# Nanobody variants against a Sphingomonadales DUF6265 domain-containing protein

Target, the DUF6265 domain-containing protein: MKFAAALPLALLFPLPLAAQEAPALPDWLAGCWEASDGERWVEECWTVPRAGIMLGSGRSGDGERLLGWETMRIALDEPNGDGPNVRMAFLAAPMGATPTLFAWSPGDSEGVTFINTANEYPQRIRYWREGRELMAEISLVDGSNPMRWTYRRMDD

Starting nanobody, numbered sequentially: QGQLVESGGGLVQPGGSLRLSCADAGDPVLNYLYAWYRQAPGKERELVARIFGDVPLKYADFVKGRFTISRDNAKSTLYLQMNSLKPEDTAMYYCARSLIIFDSVSPIPYWGQGTRVTVSA

Structure prediction before any mutation:
Amino acid sequence: MKFAAALPLALLFPLPLAAQEAPALPDWLAGCWEASDGERWVEECWTVPRAGIMLGSGRSGDGERLLGWETMRIALDEPNGDGPNVRMAFLAAPMGATPTLFAWSPGDSEGVTFINTANEYPQRIRYWREGRELMAEISLVDGSNPMRWTYRRMDD
Amino acid sequence: QGQLVESGGGLVQPGGSLRLSCADAGDPVLNYLYAWYRQAPGKERELVARIFGDVPLKYADFVKGRFTISRDNAKSTLYLQMNSLKPEDTAMYYCARSLIIFDSVSPIPYWGQGTRVTVSA
């Protein structure tokens, strides 16, 4: 015959670590993709995730003329100098150059974003899906000066 | 693949001005970053300024406030306006373009032939 007032539990429960975004390899990027406009074409292929890594390649051309190519990887727990390992990294090695590392940035609920503010351009690389399409965008860190590709899967 | 042709170099007194031009003749319009570089005698080539479209991206620390990079899309021409010139600005100046592939920039620019700038009393 008396309401026991339950003392309000301390409301400073730490949020579970699962509420903070953690990186996952973007398996939806896997496969071969093409974008074209007249004679201009760009192709990009990625392996399925395995053992904490996805391997990628790209090439671009104008009809029969090769304009450029690139090897890439997306890797979990990637070394970056003397500091802590990067939780997830995009490494770009255009035309056989020494790779440039872009660190995964949380907060992209619809895709995956990688940042390197020390790089002059791009500083930001983003991938996401729109239906059957793969979207790729590069820009400055604030999203200015964007370039965007709309890819379709090559085996469709 | 067309040529890049620089012009506008010459001899100028300290405190003077020059406007360098770079024409990108004969190439199709592709996704390029354009830049000016310079190389003084006995030194390595160094970035002066970089532009994407008509928006400047970067100036080297030594040129901020004195030089302005710009691009006239209608004329397919890149410019470097150089004011308050100093003797240490004496160098060969090169126009460069770098192809943007899809998530990176080609590491080896296509270079122009260069135009000489000499700043002396």

All structures and effects on binding were predicted by computation, not measured by experiment.

## Asparagine 31 to isoleucine and serine 104 to tyrosine

Carrying asparagine 31 to isoleucine in CDR1 and serine 104 to tyrosine in CDR3, the nanobody was predicted to bind more weakly than the starting design, which remained the incumbent. Asn31 had rested against target Met147, while Ser104 had hydrogen-bonded to target Glu70 and touched Pro94. The variant could not be placed reliably, so its contacts were unknown. Tyrosine may have been too large for the serine's site, but either replacement could have been responsible.

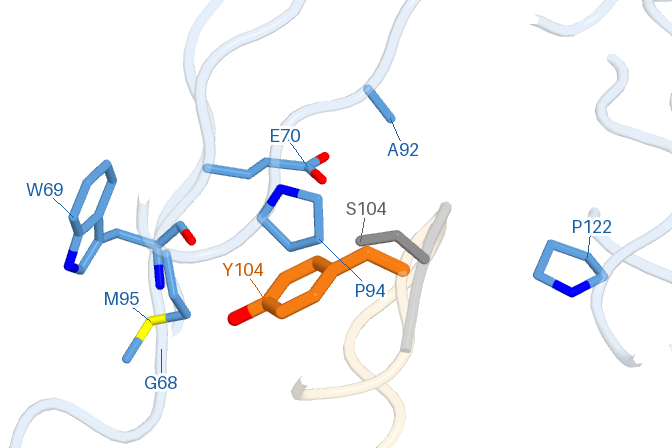
Serine 104 to tyrosine, with the old side chain gray, the new one orange and target residues, including Glu70 and Pro94, blue. Each close-up shows one of several predicted models, with close polar atoms joined by dashes; the description keeps to bonds found in a majority of the models.

## Arginine 50 to tyrosine and serine 104 to phenylalanine

With arginine 50 to tyrosine and serine 104 to phenylalanine, the nanobody was expected to bind far worse than the incumbent. Arg50 in CDR2 had formed a salt bridge with target Glu120. No dependable model of the new complex emerged, but neutral tyrosine could not have supplied that charge, nor phenylalanine the serine's hydroxyl for target Glu70.

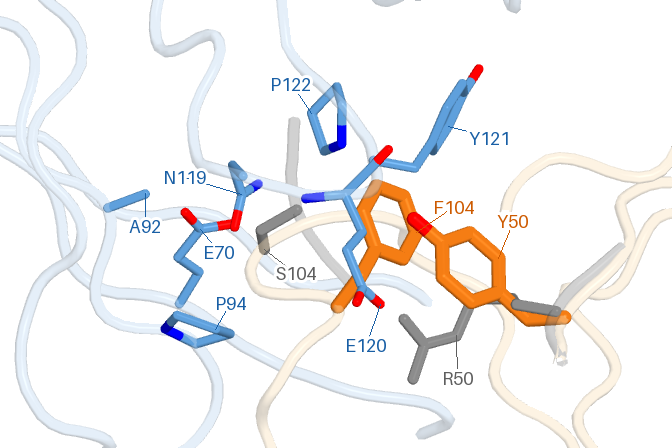
Serine 104 to phenylalanine and arginine 50 to tyrosine, overlaid on the earlier pose near target Glu70, Pro94 and Glu120.

## Aspartate 103 to arginine

When aspartate 103 to arginine was modeled, the complex was greatly stabilized. The CDR3 aspartate had lain against target Phe90 and Ile125, with its negative charge close to those of Glu44 and Glu70. Arginine kept the hydrophobic contacts and extended them to target Tyr127 and Trp149. It also formed a salt bridge with Glu44, a hydrogen bond to Tyr127 and a backbone hydrogen bond to Glu70.

The gain probably came from turning repulsion into attraction while filling the site with a longer side chain. Nearby, binder Ile101 gained contact with target Trp69 and Met95. This variant became the incumbent.

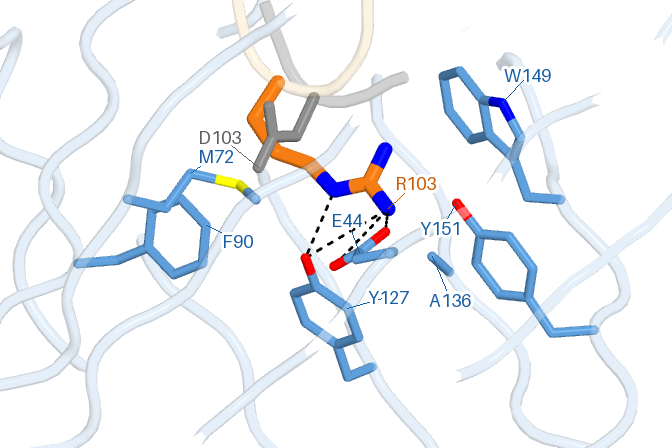
Aspartate 103 to arginine among target Glu44, Phe90, Tyr127 and Trp149.

## Arginine 50 to glutamate and isoleucine 100 to methionine

The predicted grip of the variant with arginine 50 to glutamate and isoleucine 100 to methionine loosened sharply. In the incumbent, Arg50 paired with target Glu120, and Ile100 in CDR3 sat against target Tyr121 and Met147. The new binding geometry was uncertain. An acid facing Glu120 would plausibly have been repelled, although this variant did not separate that cost from the methionine's.

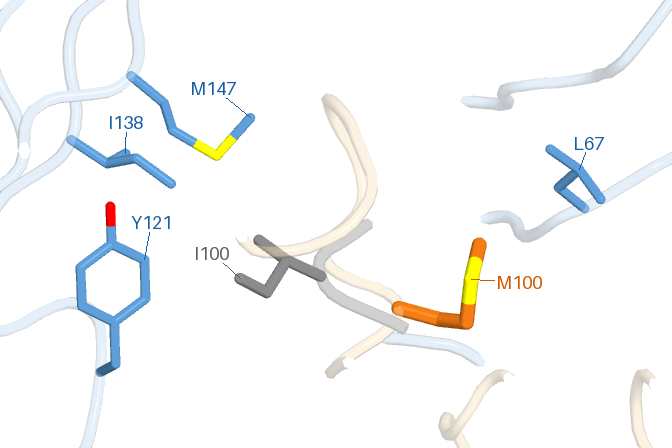
Isoleucine 100 to methionine beside target Leu67, Tyr121, Ile138 and Met147.

## Isoleucine 100 to arginine and phenylalanine 102 to leucine

Introducing isoleucine 100 to arginine and phenylalanine 102 to leucine gave a large decline in predicted binding. Arg100 kept the contact with target Met147 but lost Tyr121. Leu102, also in CDR3, still met target Val42, Gly58 and Glu70, but gave up Arg59, Ser60 and a backbone hydrogen bond to Glu70. The salt bridge from binder Lys58 to target Glu120 disappeared too, so the disturbance reached CDR2. Neither replacement could be blamed alone.

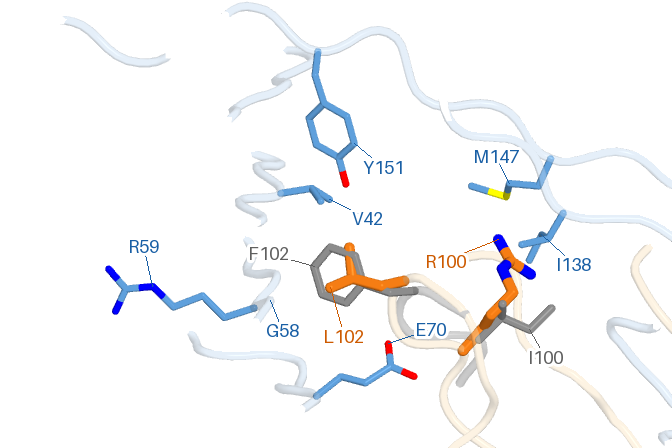
Phenylalanine 102 to leucine and isoleucine 100 to arginine, with target Val42, Gly58, Glu70 and Met147.

## Arginine 103 to valine

Carrying arginine 103 to valine, the nanobody was a weaker predicted binder than the incumbent. Valine made hydrophobic contact with target Phe90, Ile125 and Ile138, but lost the Glu44 salt bridge and the reach to Tyr127 and Trp149. Backbone hydrogen bonds from binder positions 102 through 104 to target Glu70 also went. A short nonpolar side chain apparently met only part of this site's needs.

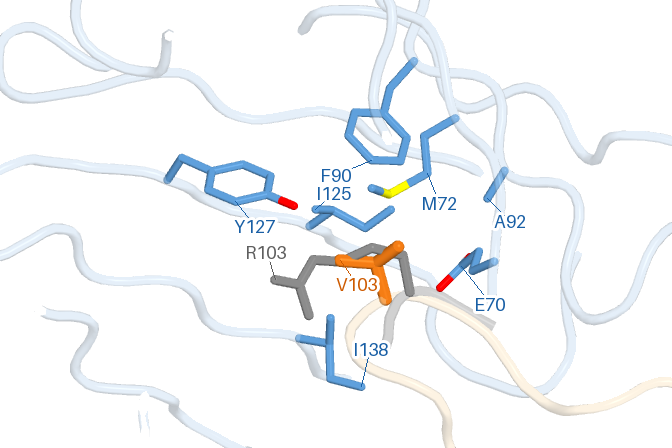
Arginine 103 to valine near target Glu70, Phe90, Ile125 and Ile138.

## Phenylalanine 102 to glycine

With phenylalanine 102 to glycine, the nanobody was expected to bind better. The phenylalanine had lain across target Val42, Gly58, Arg59, Ser60 and Glu70, whereas glycine only grazed Glu70, Ile138 and Trp149. Its binder neighbor Ile101, however, gained contact with target Glu70 and Pro94.

Removing the ring, or adding glycine's backbone freedom, may have let CDR3 settle more comfortably. A side chain with extensive contacts was not necessarily a helpful one. This variant, with both Gly102 and Arg103, became the incumbent.

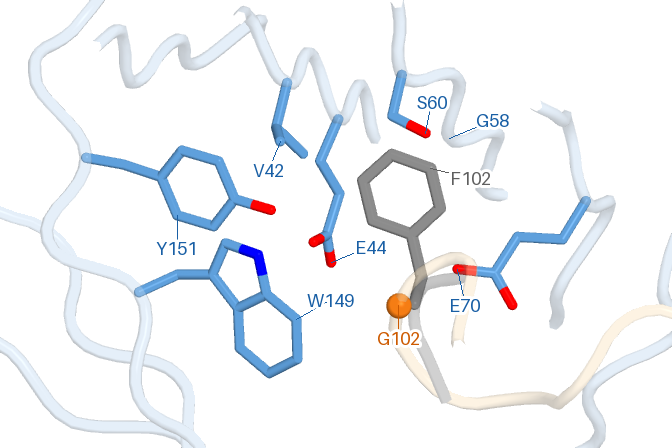
Phenylalanine 102 to glycine, with target Val42, Gly58, Ser60, Glu70 and Trp149.

## Isoleucine 100 to methionine

When isoleucine 100 to methionine was modeled alone, the complex was strongly destabilized. Isoleucine had nestled against target Tyr121 and Met147, and the variant gave no trustworthy arrangement for comparison. Since methionine is also hydrophobic, the result suggested a need for isoleucine's branched, less flexible shape. It also suggested that methionine could have contributed to the earlier loss alongside Glu50 in the binder.

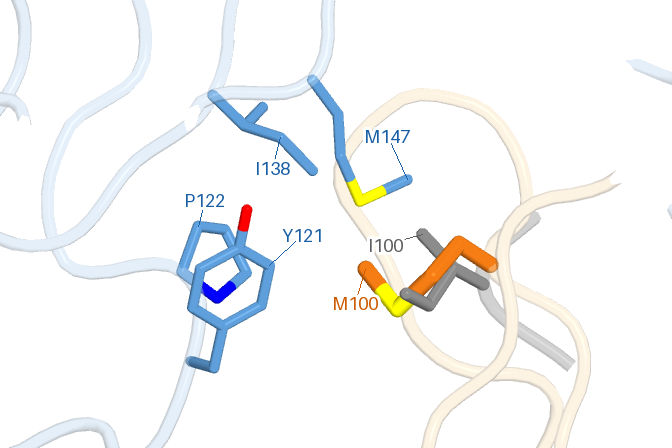
Isoleucine 100 to methionine near target Tyr121, Pro122, Ile138 and Met147.

## Serine 106 to valine

The modeled grip of the serine 106 to valine variant loosened. This CDR3 serine had only brushed target Pro94 and Met95. Valine pressed against Met95, but binder Ile101 lost its contacts with that residue and with target Glu70 and Pro94. The new contact seemed to have come at the expense of more useful ones.

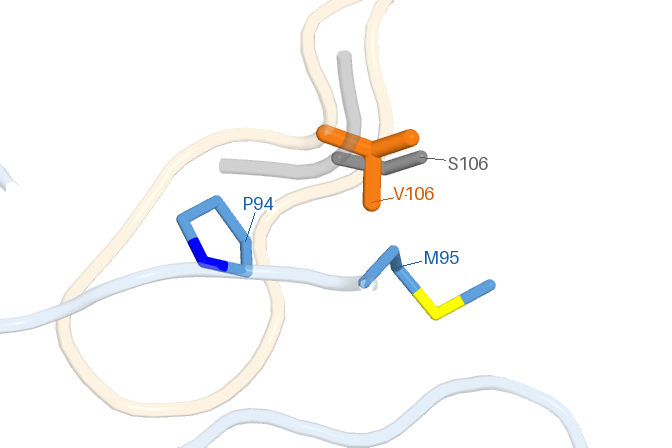
Serine 106 to valine beside target Pro94 and Met95.

## Glycine 102 to lysine

Introducing glycine 102 to lysine brought a steep decline in computed binding. Glycine had made only glancing contact with target Glu70, Ile138 and Trp149, and the lysine variant could not be positioned with confidence. Nearby target acids were evidently not enough to favor another positive charge. Lysine may have crowded the loop or repelled the adjacent binder Arg103.

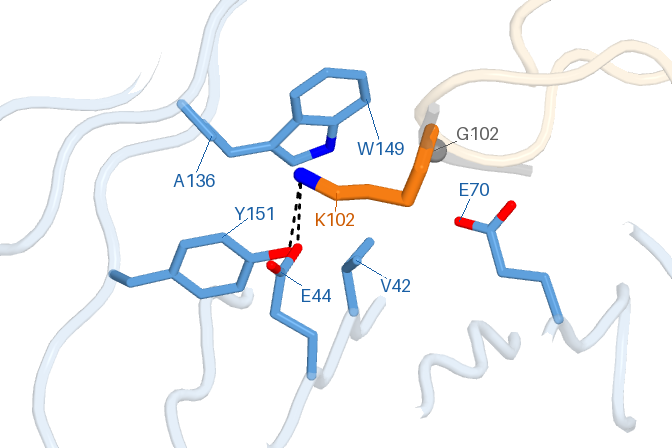
Glycine 102 to lysine among target Val42, Glu44, Glu70 and Trp149.

## Serine 104 to asparagine and proline 107 to phenylalanine

Carrying serine 104 to asparagine and proline 107 to phenylalanine, the nanobody was predicted to be a much weaker binder. Ser104 had bonded to target Glu70 through both side chain and backbone, and Pro107 in CDR3 had leaned on the target loop at Pro94, Met95 and Ala97. The new complex was too uncertain to interpret. Disrupted hydrogen bonding and the loss of proline's rigidity were both possible causes.

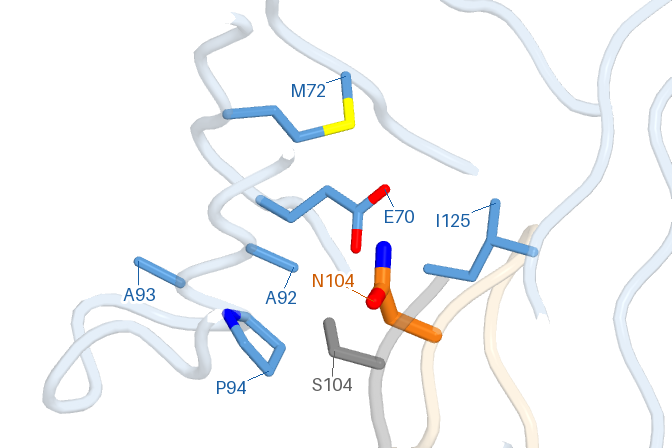
Serine 104 to asparagine near target Glu70, Met72 and Pro94.

## Isoleucine 100 to valine and serine 104 to glycine

With isoleucine 100 to valine and serine 104 to glycine, the nanobody was expected to bind worse. Val100 still touched target Met147 but no longer reached Tyr121. Gly104 retained the backbone hydrogen bond to target Glu70, without serine's side-chain bond or its Pro94 contact. Binder Ile101 and Pro107 also lost Pro94. A new salt bridge from binder Asp27 to target Arg40 apparently did not offset the combined trimming.

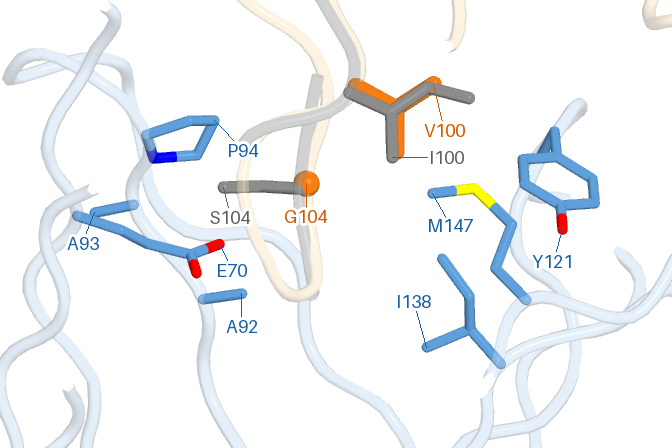
Serine 104 to glycine and isoleucine 100 to valine, with target Glu70, Pro94, Tyr121 and Met147.

## Phenylalanine 52 to tyrosine

When phenylalanine 52 to tyrosine was modeled, the stability of the complex was essentially unaffected. Either CDR2 ring lay against target Tyr121 and Asn145, although tyrosine lacked the Met147 contact and the backbone hydrogen bond to Asn145. The shared aromatic packing was perhaps what mattered most. The incumbent kept its phenylalanine.

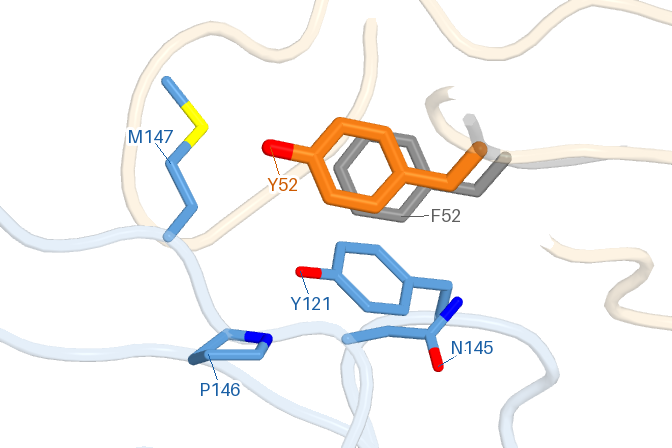
Phenylalanine 52 to tyrosine beside target Tyr121, Asn145 and Met147.

## Isoleucine 101 to valine

The computed grip of the isoleucine 101 to valine variant slackened. Isoleucine had spanned from the target strand at Gly68, Trp69 and Glu70 to the loop at Pro94 and Met95. Valine held only the strand, and binder Ser104 lost its backbone hydrogen bond to target Glu70, although binder Asp27 again paired with target Arg40. Isoleucine's extra carbon probably supplied the reach to join both surfaces.

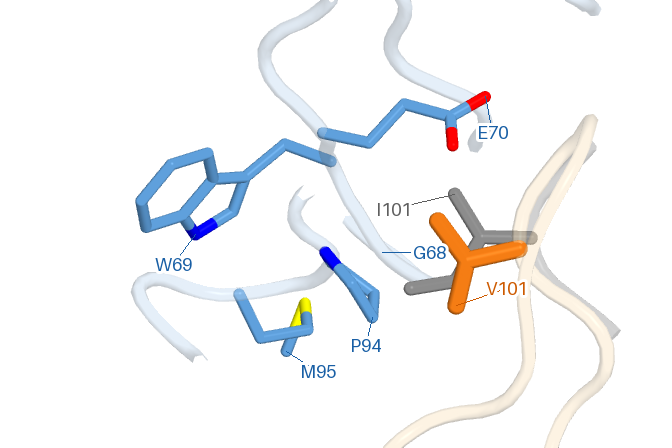
Isoleucine 101 to valine, with target Gly68, Trp69, Glu70, Pro94 and Met95.

## Valine 29 to serine and glycine 53 to asparagine

Introducing valine 29 to serine and glycine 53 to asparagine gave an improvement in predicted binding. Neither original residue had touched the target consistently. Ser29 in CDR1 now hydrogen-bonded to target Arg40, which also formed a salt bridge with binder Asp27, while Asn53 in CDR2 made no lasting contact. The polar pairing around Arg40 was the visible explanation, but an indirect contribution from Asn53 could not be excluded. Both replacements passed into the new incumbent.

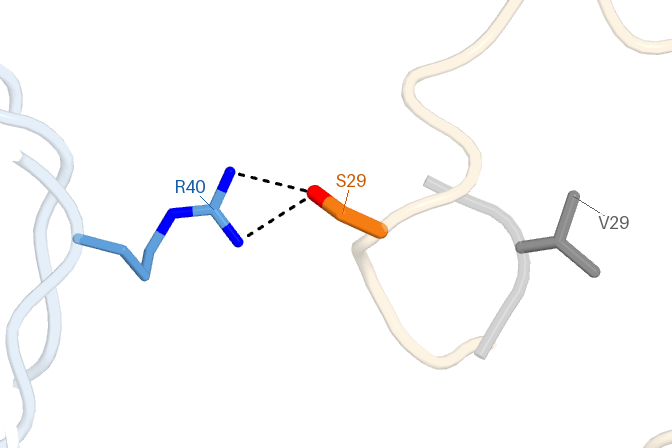
Valine 29 to serine beside target Arg40, with the earlier binder overlaid on the variant's pose.

## Arginine 50 to glutamine and serine 104 to asparagine

Carrying arginine 50 to glutamine and serine 104 to asparagine, the nanobody was a far weaker predicted binder than the incumbent. Gln50 scarcely reached target Glu120, and the salt bridge was gone. Asn104 stayed against target Pro94 but lost the hydrogen bonds to Glu70. Binder Arg103 gained a salt bridge with that glutamate, which apparently could not compensate for weakening both polar anchors together.

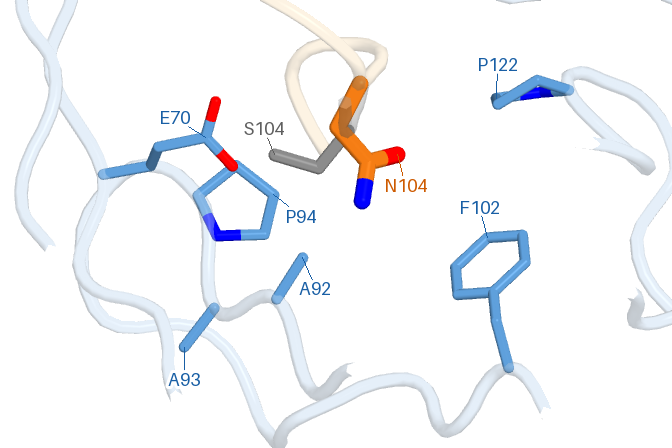
Serine 104 to asparagine among target Glu70, Ala92, Pro94 and Pro122.

## Leucine 99 to glutamate

With leucine 99 to glutamate, the nanobody was expected to bind less well. The CDR3 leucine had rested on target Leu67, whereas glutamate only skimmed Leu67 and Arg40. Binder Asp27 and Ser29 both lost their bonds to target Arg40. The added acid therefore seemed to sacrifice hydrophobic packing and disturb an existing polar arrangement without forming a salt bridge of its own.

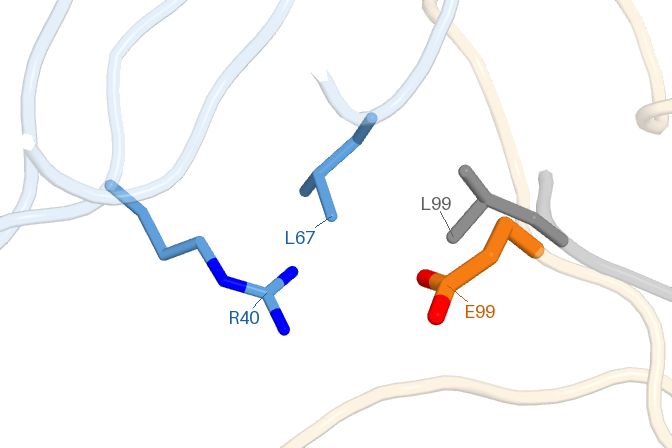
Leucine 99 to glutamate near target Arg40 and Leu67.

## The final design and the target's preferences

The best design combined aspartate 103 to arginine, phenylalanine 102 to glycine, valine 29 to serine and glycine 53 to asparagine. It was predicted to bind far better than the start, with a confidently modeled interface.

Final nanobody: QGQLVESGGGLVQPGGSLRLSCADAGDPSLNYLYAWYRQAPGKERELVARIFNDVPLKYADFVKGRFTISRDNAKSTLYLQMNSLKPEDTAMYYCARSLIIGRSVSPIPYWGQGTRVTVSA

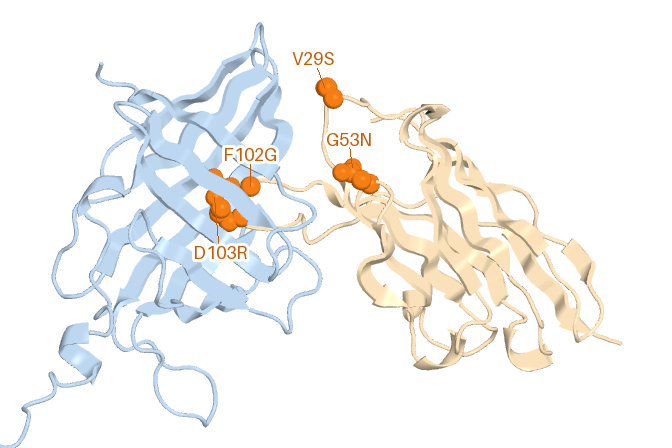
The whole final complex, with the target pale blue, the binder pale orange and side chains that differ from the start as orange spheres.

The predictions favored an interface centered on CDR3. Position 103 called for a long, positive side chain: arginine paired with target Glu44, hydrogen-bonded to Tyr127 and Tyr151, and lay against Met72, Phe90, Ile125 and Trp149. Around it, the preferred binder residues were glycine at 102, isoleucine at 100 and 101, and leucine at 99. Small, polar Ser104 suited target Glu70, though it was only ever replaced alongside another residue.

Outside CDR3, the favored models placed positive Arg50 and Lys58 opposite target Glu120, an aromatic ring at 52 against target Tyr121 and Asn145, and Asp27 and Ser29 beside target Arg40. Support for Arg50 and Ser29 came from paired replacements, and that for Lys58 and Asp27 from contacts alone.

The predictions disfavored acids at binder positions 99 and 103, lysine or phenylalanine at 102, methionine at 100, and valine at 101, 103 or 106. Overall, they favored matching the target's charges while preserving the close fit of CDR3, where added bulk could cost a neighboring residue its contacts.